# Edits to a minibinder against a lipocalin-like protein

The binder covers an exposed β-strand edge and the adjoining loop on its target, a lipocalin-like domain-containing protein from the FCB group of bacteria. It is a 64-residue minibinder whose third strand pairs with that edge through backbone hydrogen bonds. All structures and binding effects here are model predictions, so experiments might show something different.

Target sequence: MGHRNNKTHIIAALMAMTLALTAGACGELDRNNLVDPVVSGGLTLRDQLLGSWSRADDEKNEIYTFTADGRIELRDFTSPAGGTIDRNATFPTTRVRVLAGTYTLVGNLLTIFFTQAQSNDPDDTVQVPSAQKVVEISIRRATLTFKESDGTRFYTSL

Starting binder sequence: MTDEERALAFAERLIRYAAEEYGAEFALEEIRQVDPDTFTFRFRSPEHVINFAIRVAQLERAEQ

Predicted starting complex, target first:
Amino acid sequence: MGHRNNKTHIIAALMAMTLALTAGACGELDRNNLVDPVVSGGLTLRDQLLGSWSRADDEKNEIYTFTADGRIELRDFTSPAGGTIDRNATFPTTRVRVLAGTYTLVGNLLTIFFTQAQSNDPDDTVQVPSAQKVVEISIRRATLTFKESDGTRFYTSL
Amino acid sequence: MTDEERALAFAERLIRYAAEEYGAEFALEEIRQVDPDTFTFRFRSPEHVINFAIRVAQLERAEQ
């Protein structure tokens, strides 16, 4: 039994380690809020933010995930050999880095503090970013916008 | 309990969790404190390697 394991094996392993980190390290309440942030419909910005948001362009291929209990995950996908990125491939076809930590949202100002990092690349020495990241955000329909000092980034709801 | 002992216990919890929830059989290959507030780990399975880093403060919060 492990039929999908062969193609998604490393993703499952990364998810397992990410989930174990949040479960083992959090000491926070685990909130099983599975509300899909599809449409505002009277939802607060924080409620709309929950879920996963994808960006795949010439510069970045990444997925942000926000949970109700204030945890955040960033998956960053690269192709070490170059070319088109296959998010479902394993190393060495696709390098996957995962950063995890906490977030707060005050108004539209998102503050991110990463406390964990992992990589499926044996030669990738991962580091946990030392500084908080502060980003002004907005959400309209299925688009999350990050306004950063060096540009504006757009993510699509998954 | 020392930070190294905390880090080892944490790695064992991760390995157990991955095996139980996903059938992923990782073993701890290396553990290193790369600076005063960060530990790194290398986890190996028959076909994969995961390099992992965590802040010491988070290890302390995870200790229960």

Each candidate is made from, and compared with, the current lead, which at first is the starting binder.

## The first helix and the sheet

What does F10I/R42N, in the binder's first helix and second strand, do? The modelled interaction gets much weaker. Binder F10 has no steady target contact, while R42 rests against target P122 and hydrogen-bonds to its backbone. The candidate cannot be placed reliably on the target. Asparagine may be too short to reach that loop, but either edit could be responsible, and neither is kept.

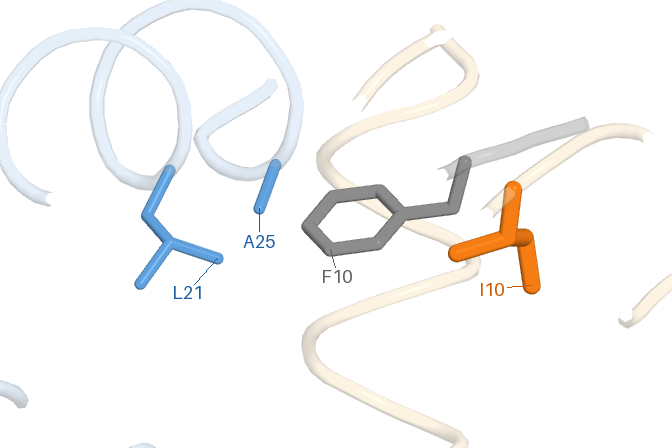
F10I is overlaid on the earlier pose near target L21 and A25, with the old side chain gray, the new one orange and target residues blue. In every panel, a dashed line is a polar contact in that particular model; the text goes by what most predictions agree on, which may be fewer bonds.

How does Y17R, in the first helix, fare? It outperforms the starting binder in silico and becomes the current lead. The tyrosine makes no lasting contact, and the arginine only grazes target A20. A flexible, charged side chain may suit this spot better than a ring, though so faint a contact does not explain the gain.

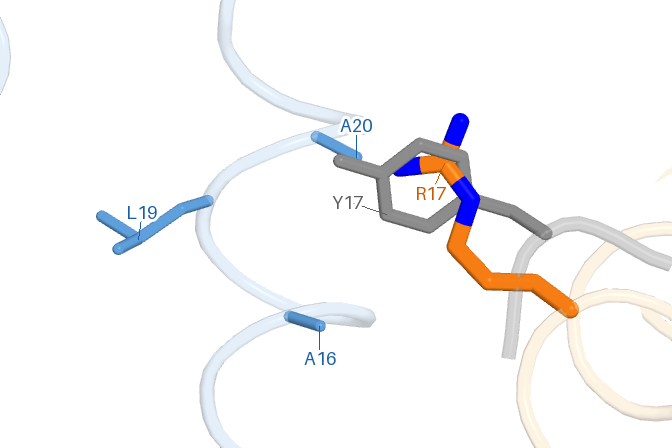
Y17R is shown with target A16, L19 and A20.

What follows from F43H/R55E, in the second and third strands? By the model, this candidate is far less likely to bind, and it is dropped. Binder F43 has no steady target partner. R55 lies against target F113, T115 and V128, hydrogen-bonds to the backbone of F114 and P129, and pairs its own backbone with T115. No dependable pose remains after the edits. Glutamate cannot donate arginine's side-chain hydrogen bonds, although histidine at 43 could also disturb the binder's fold.

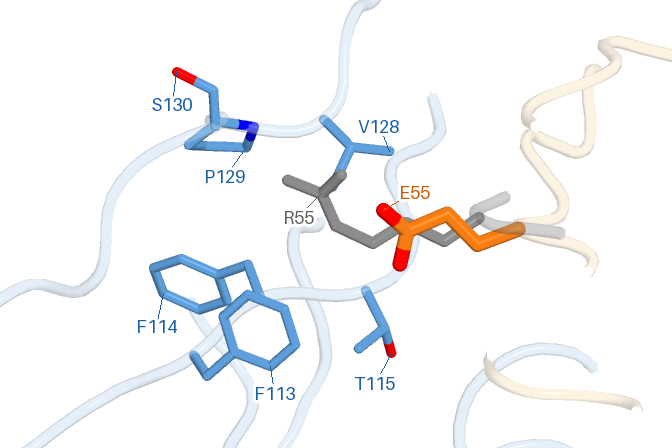
R55E is laid onto the earlier pose among target F113, F114, T115, V128 and P129.

Where does E20R/F52I, in the first helix and third strand, rank? It is far inferior by the score, so the current lead stays. Binder E20 makes no steady contact, whereas F52 lies against target Q116 and Q118. With both replaced, the binder's placement is uncertain, and this pair alone cannot show which edit matters.

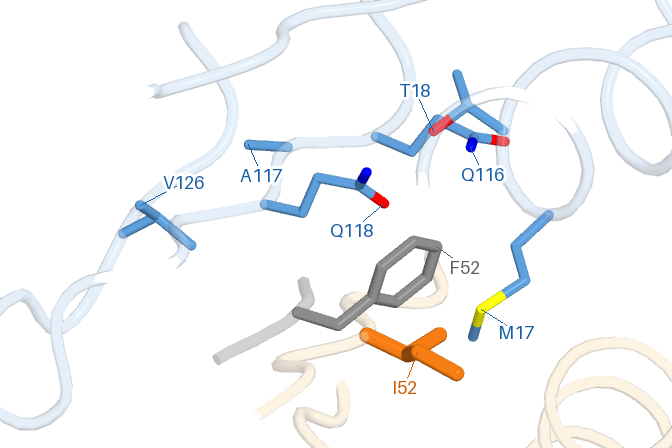
F52I is superimposed on the earlier pose beside target Q116, A117, Q118 and V126.

What does E20R do alone? It underperforms by a wide margin in silico and is discarded. Although the glutamate has no steady hold on the target, arginine here leaves no reliable pose. The charge reversal may upset electrostatics along the binder's helix. It could account for the previous result without any harm from F52I.

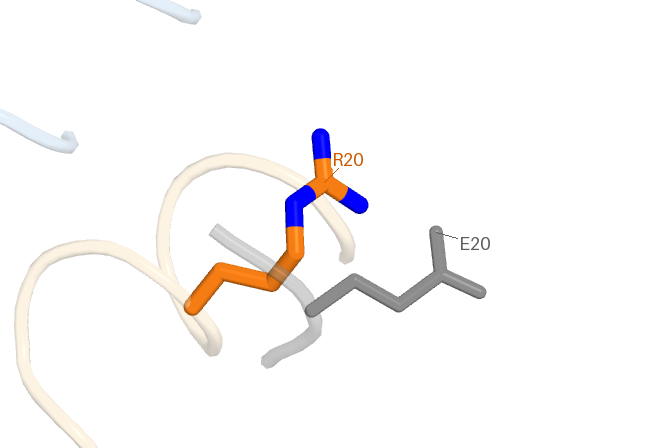
E20R is overlaid on the earlier pose, with no target residue near enough to draw.

How does the model treat F10A/R55N, in the first helix and third strand? The modelled interaction gets much stronger, and both edits join Y17R in the current lead. Binder F10 brushes target L21 in the preceding lead, while alanine has no steady contact. N55 retains the backbone pairing with target T115 and the contact with V128, but gives up arginine's other contacts.

The pose also shifts. Binder L14 meets target Q116 as F52 leaves it, binder E21 forms a salt bridge with target R75, and binder Y22 settles against target T90. Smaller side chains may let the first helix seat better, but neither edit can take sole credit.

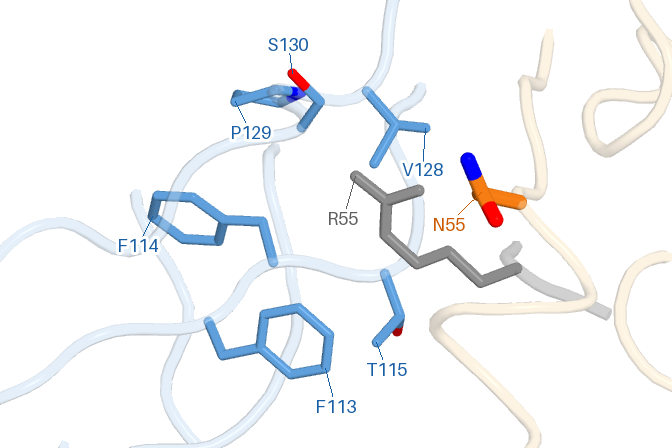
R55N is shown with target F113, T115, V128 and P129.

What is the effect of I31L, in the first strand? The binder becomes far less likely to bind, by the model, and the edit is left behind. I31 has no steady target contact, yet the leucine version cannot be positioned with confidence. Contacts do not explain this. Isoleucine's β-branched shape generally suits strands and may support the fold.

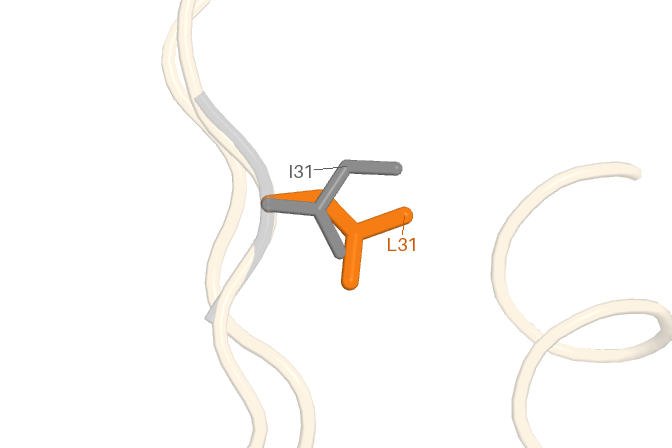
I31L is laid onto the earlier pose, with no target residue within drawing distance.

## The paired strand

How does F52I fare on its own, in the third strand? It is superior by the score and is carried forward. In the shifted pose, phenylalanine leans on target Q118, while isoleucine lightly touches A117, Q118 and V126. Such light contacts suggest that the benefit comes from strand preference or reduced bulk. An edit from an unfavorable pair can thus help when tried alone, here in a changed background.

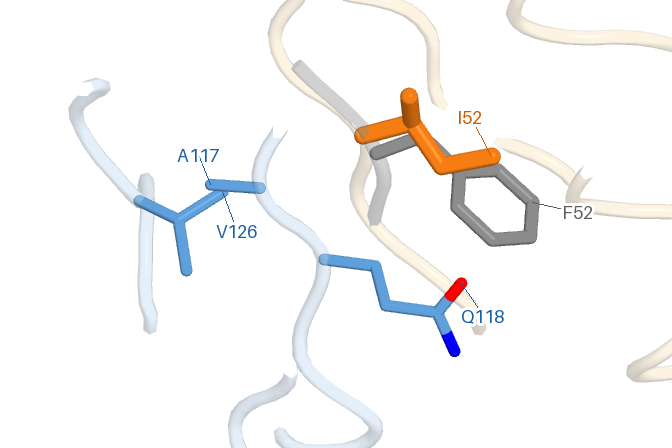
F52I appears beside target A117, Q118 and V126.

What about A53S, one position along? The modelled interaction is essentially unchanged, and the current lead keeps alanine. Both residues pair with the backbone of target A117. Serine trades alanine's packing against target V126 for a hydrogen bond to its backbone, and binder T40 gains contact with target T125. The new bond may only repay the cost of taking a hydroxyl out of water.

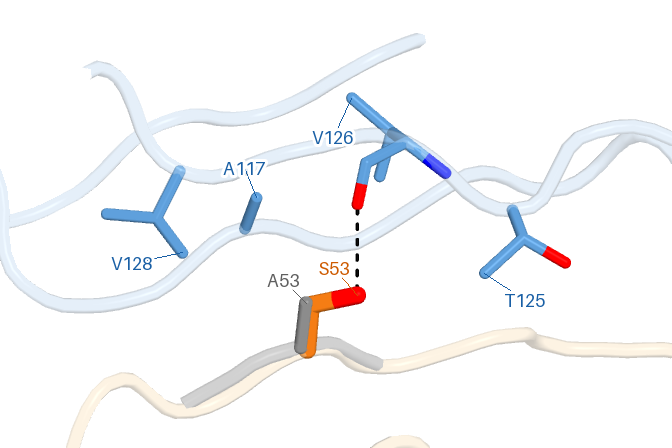
A53S is shown with target A117, T125, V126 and V128.

## The helices and the strand between them

What does Q58L, in the second helix, change? The modelled interaction gets weaker, so glutamine stays. Q58 sits against target F113 and T115 and hydrogen-bonds to the backbone of F114 and P129. Leucine preserves the packing but loses those bonds, and the pose shifts. The exposed target backbone here appears to favor a polar partner.

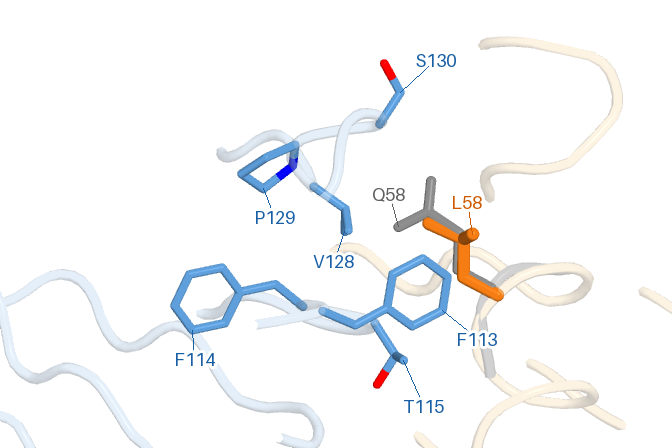
Q58L is shown among target F113, F114, T115 and P129.

How does N55R/Q58N, spanning the third strand and second helix, compare? It greatly underperforms the current lead in silico and is set aside. Arginine keeps position 55's contacts with target T115 and V128, adding a hydrogen bond to the V128 backbone and contact with S130. N58 has the same partners as glutamine, but binder A62 loses target F113. Extra contacts at one position evidently need not improve the whole interface.

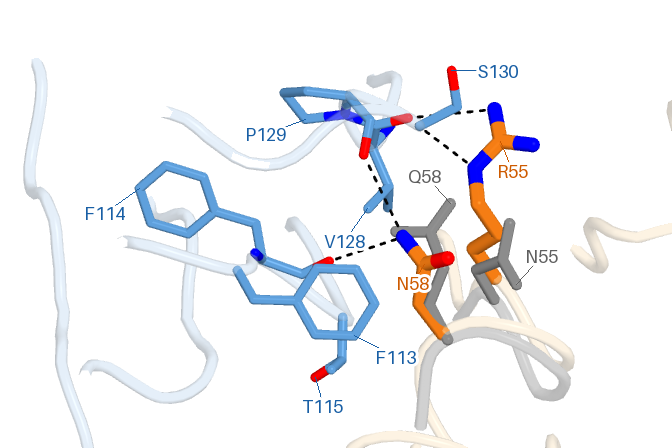
N55R/Q58N is shown with target F113, T115, V128, P129 and S130.

What happens with R13T/R61V, one edit in each helix? This candidate is less likely to bind, by the model, and is not kept. Neither residue at binder position 13 has a steady contact, and valine at 61 meets target F113 as arginine does. Elsewhere, binder Y22 and H48 leave target T90, while binder E21 and Y22 meet target F91 and P92, respectively. Both new residues are β-branched and may unsettle their helices, though their effects cannot be separated.

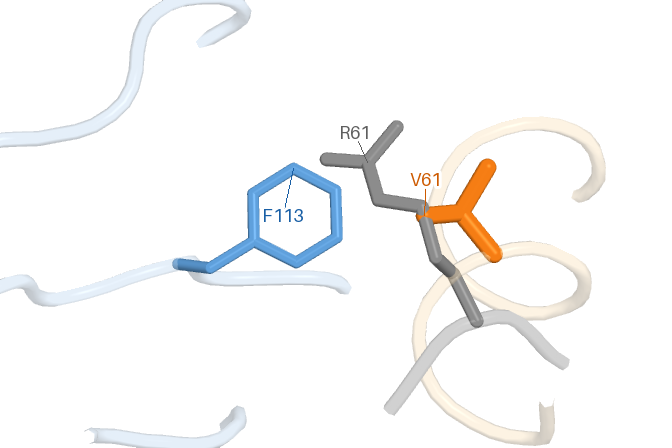
R61V is shown next to target F113.

Where does E21N/I52N, in the first helix and third strand, land? By the score it is far inferior, leaving the current lead in place. Neutral N21 loses the salt bridge to target R75. N52 replaces isoleucine's light contacts with packing and a hydrogen bond to target Q118. The pose shifts, separating binder L14 from target Q116 and binder Y22 from target T90, and breaking the salt bridge that binder R17 makes with target E73 in the current lead. The new bond seems a poor exchange for the helix's contacts, whichever edit drives the shift.

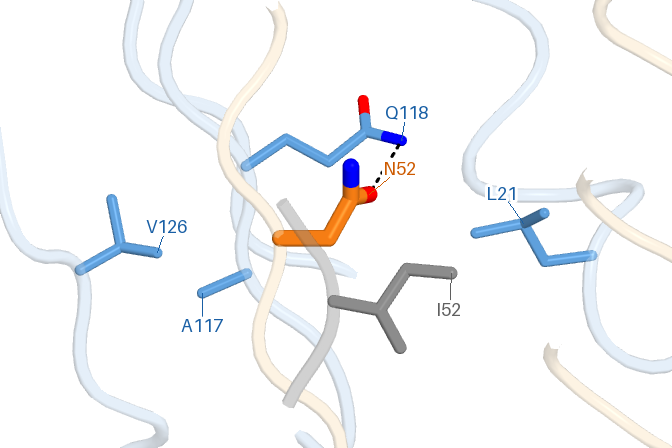
I52N is shown near target A117, Q118 and V126, with the old binder laid onto the new pose.

What comes of I52K/Q58V, in the third strand and second helix? The modelled interaction weakens sharply, and neither edit is retained. I52's light contacts around target Q118 and Q58's bonds to the target backbone give way to an uncertain pose. Lysine puts a charge in place of a nonpolar side chain, and valine cannot reproduce glutamine's hydrogen bonds, so either might contribute.

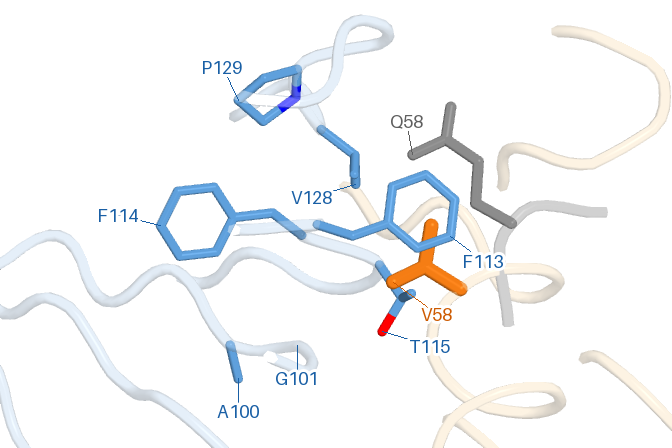
Q58V is overlaid on the earlier pose near target F113, F114, T115 and P129.

How does Q58N behave by itself? It underperforms in silico, and Q58 remains. The shorter amide still meets target F113 and T115 and bonds to F114 and P129. However, binder A62 loses target F113, and binder Y22 and H48 leave target T90, while contacts form with target F91 and P92. The binder may have to adjust to make up the missing reach. The drop is smaller than with N55R/Q58N, suggesting that arginine at 55 adds a cost in that pair.

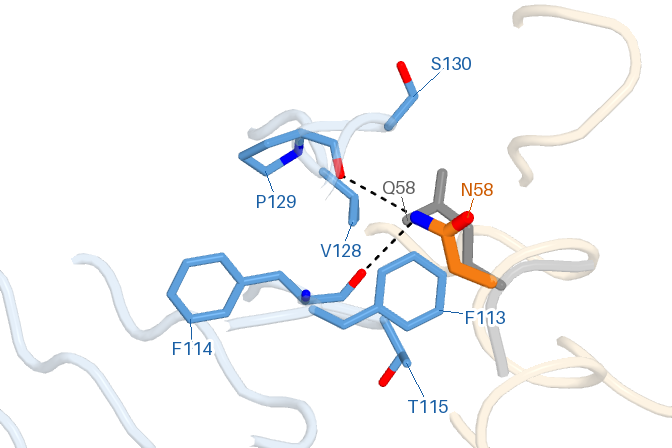
Q58N appears among target F113, F114, T115 and P129.

What does I50H/I54Y do to the third strand? By the model, binding becomes far less likely, and the candidate is dropped. Binder I50 rests against target N120 and I54 against target Q116, but their replacements yield no trustworthy pose. Larger, more polar rings may fit poorly along the paired strands, though neither edit is tested alone.

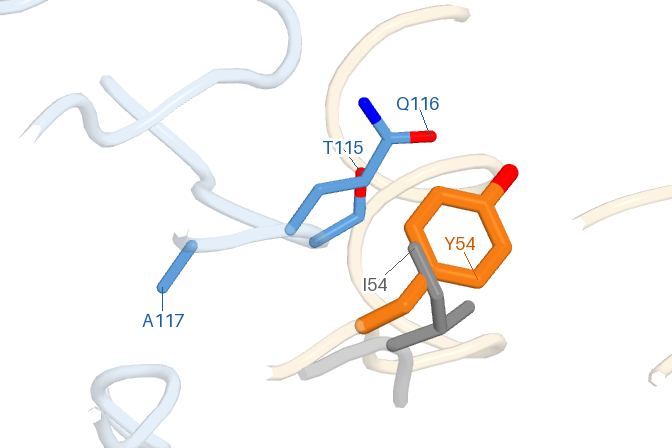
I54Y is laid onto the earlier pose beside target T115, Q116 and A117.

## The whole interface

The best design overall carries F10A/Y17R/F52I/R55N. It is far superior to the starting binder by the score, and its interface is predicted with confidence.

Final binder sequence: MTDEERALAAAERLIRRAAEEYGAEFALEEIRQVDPDTFTFRFRSPEHVINIAINVAQLERAEQ

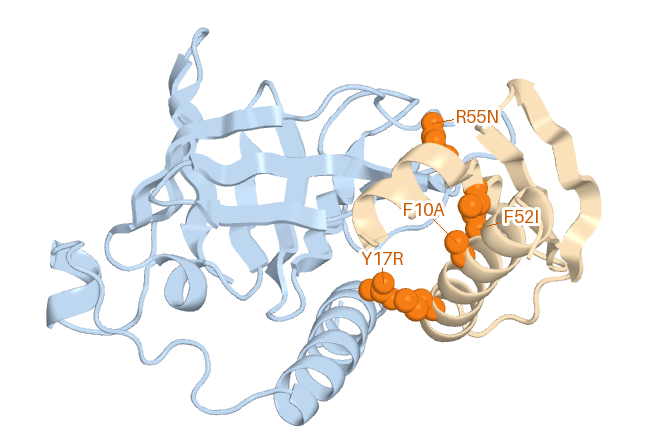
The final complex has the target in pale blue and the binder in pale orange, with side chains that differ from the start as orange spheres.

The predictions favor a binder strand that pairs with the target's edge, joining binder N51, A53 and N55 to target S119, A117 and T115. Along it, they favor isoleucine at 52, a small residue at 53 and asparagine at 55, the last alongside alanine at 10. Binder I50 and I54 supply packing, while R42 and N51 hydrogen-bond to the target loop around P122.

On one flank, the favored design sets binder R17 and E21 opposite the complementary charges of target E73 and R75, with L14 and Y22 packing nearby. On the other, position 58 does best with glutamine's length and hydrogen bonding, while binder R61 and A62 cover target F113.

The predictions argue against a shorter or nonpolar residue at 58, rings at 50 and 54 together, and the tested pairs that put a polar residue at 52. They also favor keeping binder E20 and I31, where edits can be costly even without a steady target contact.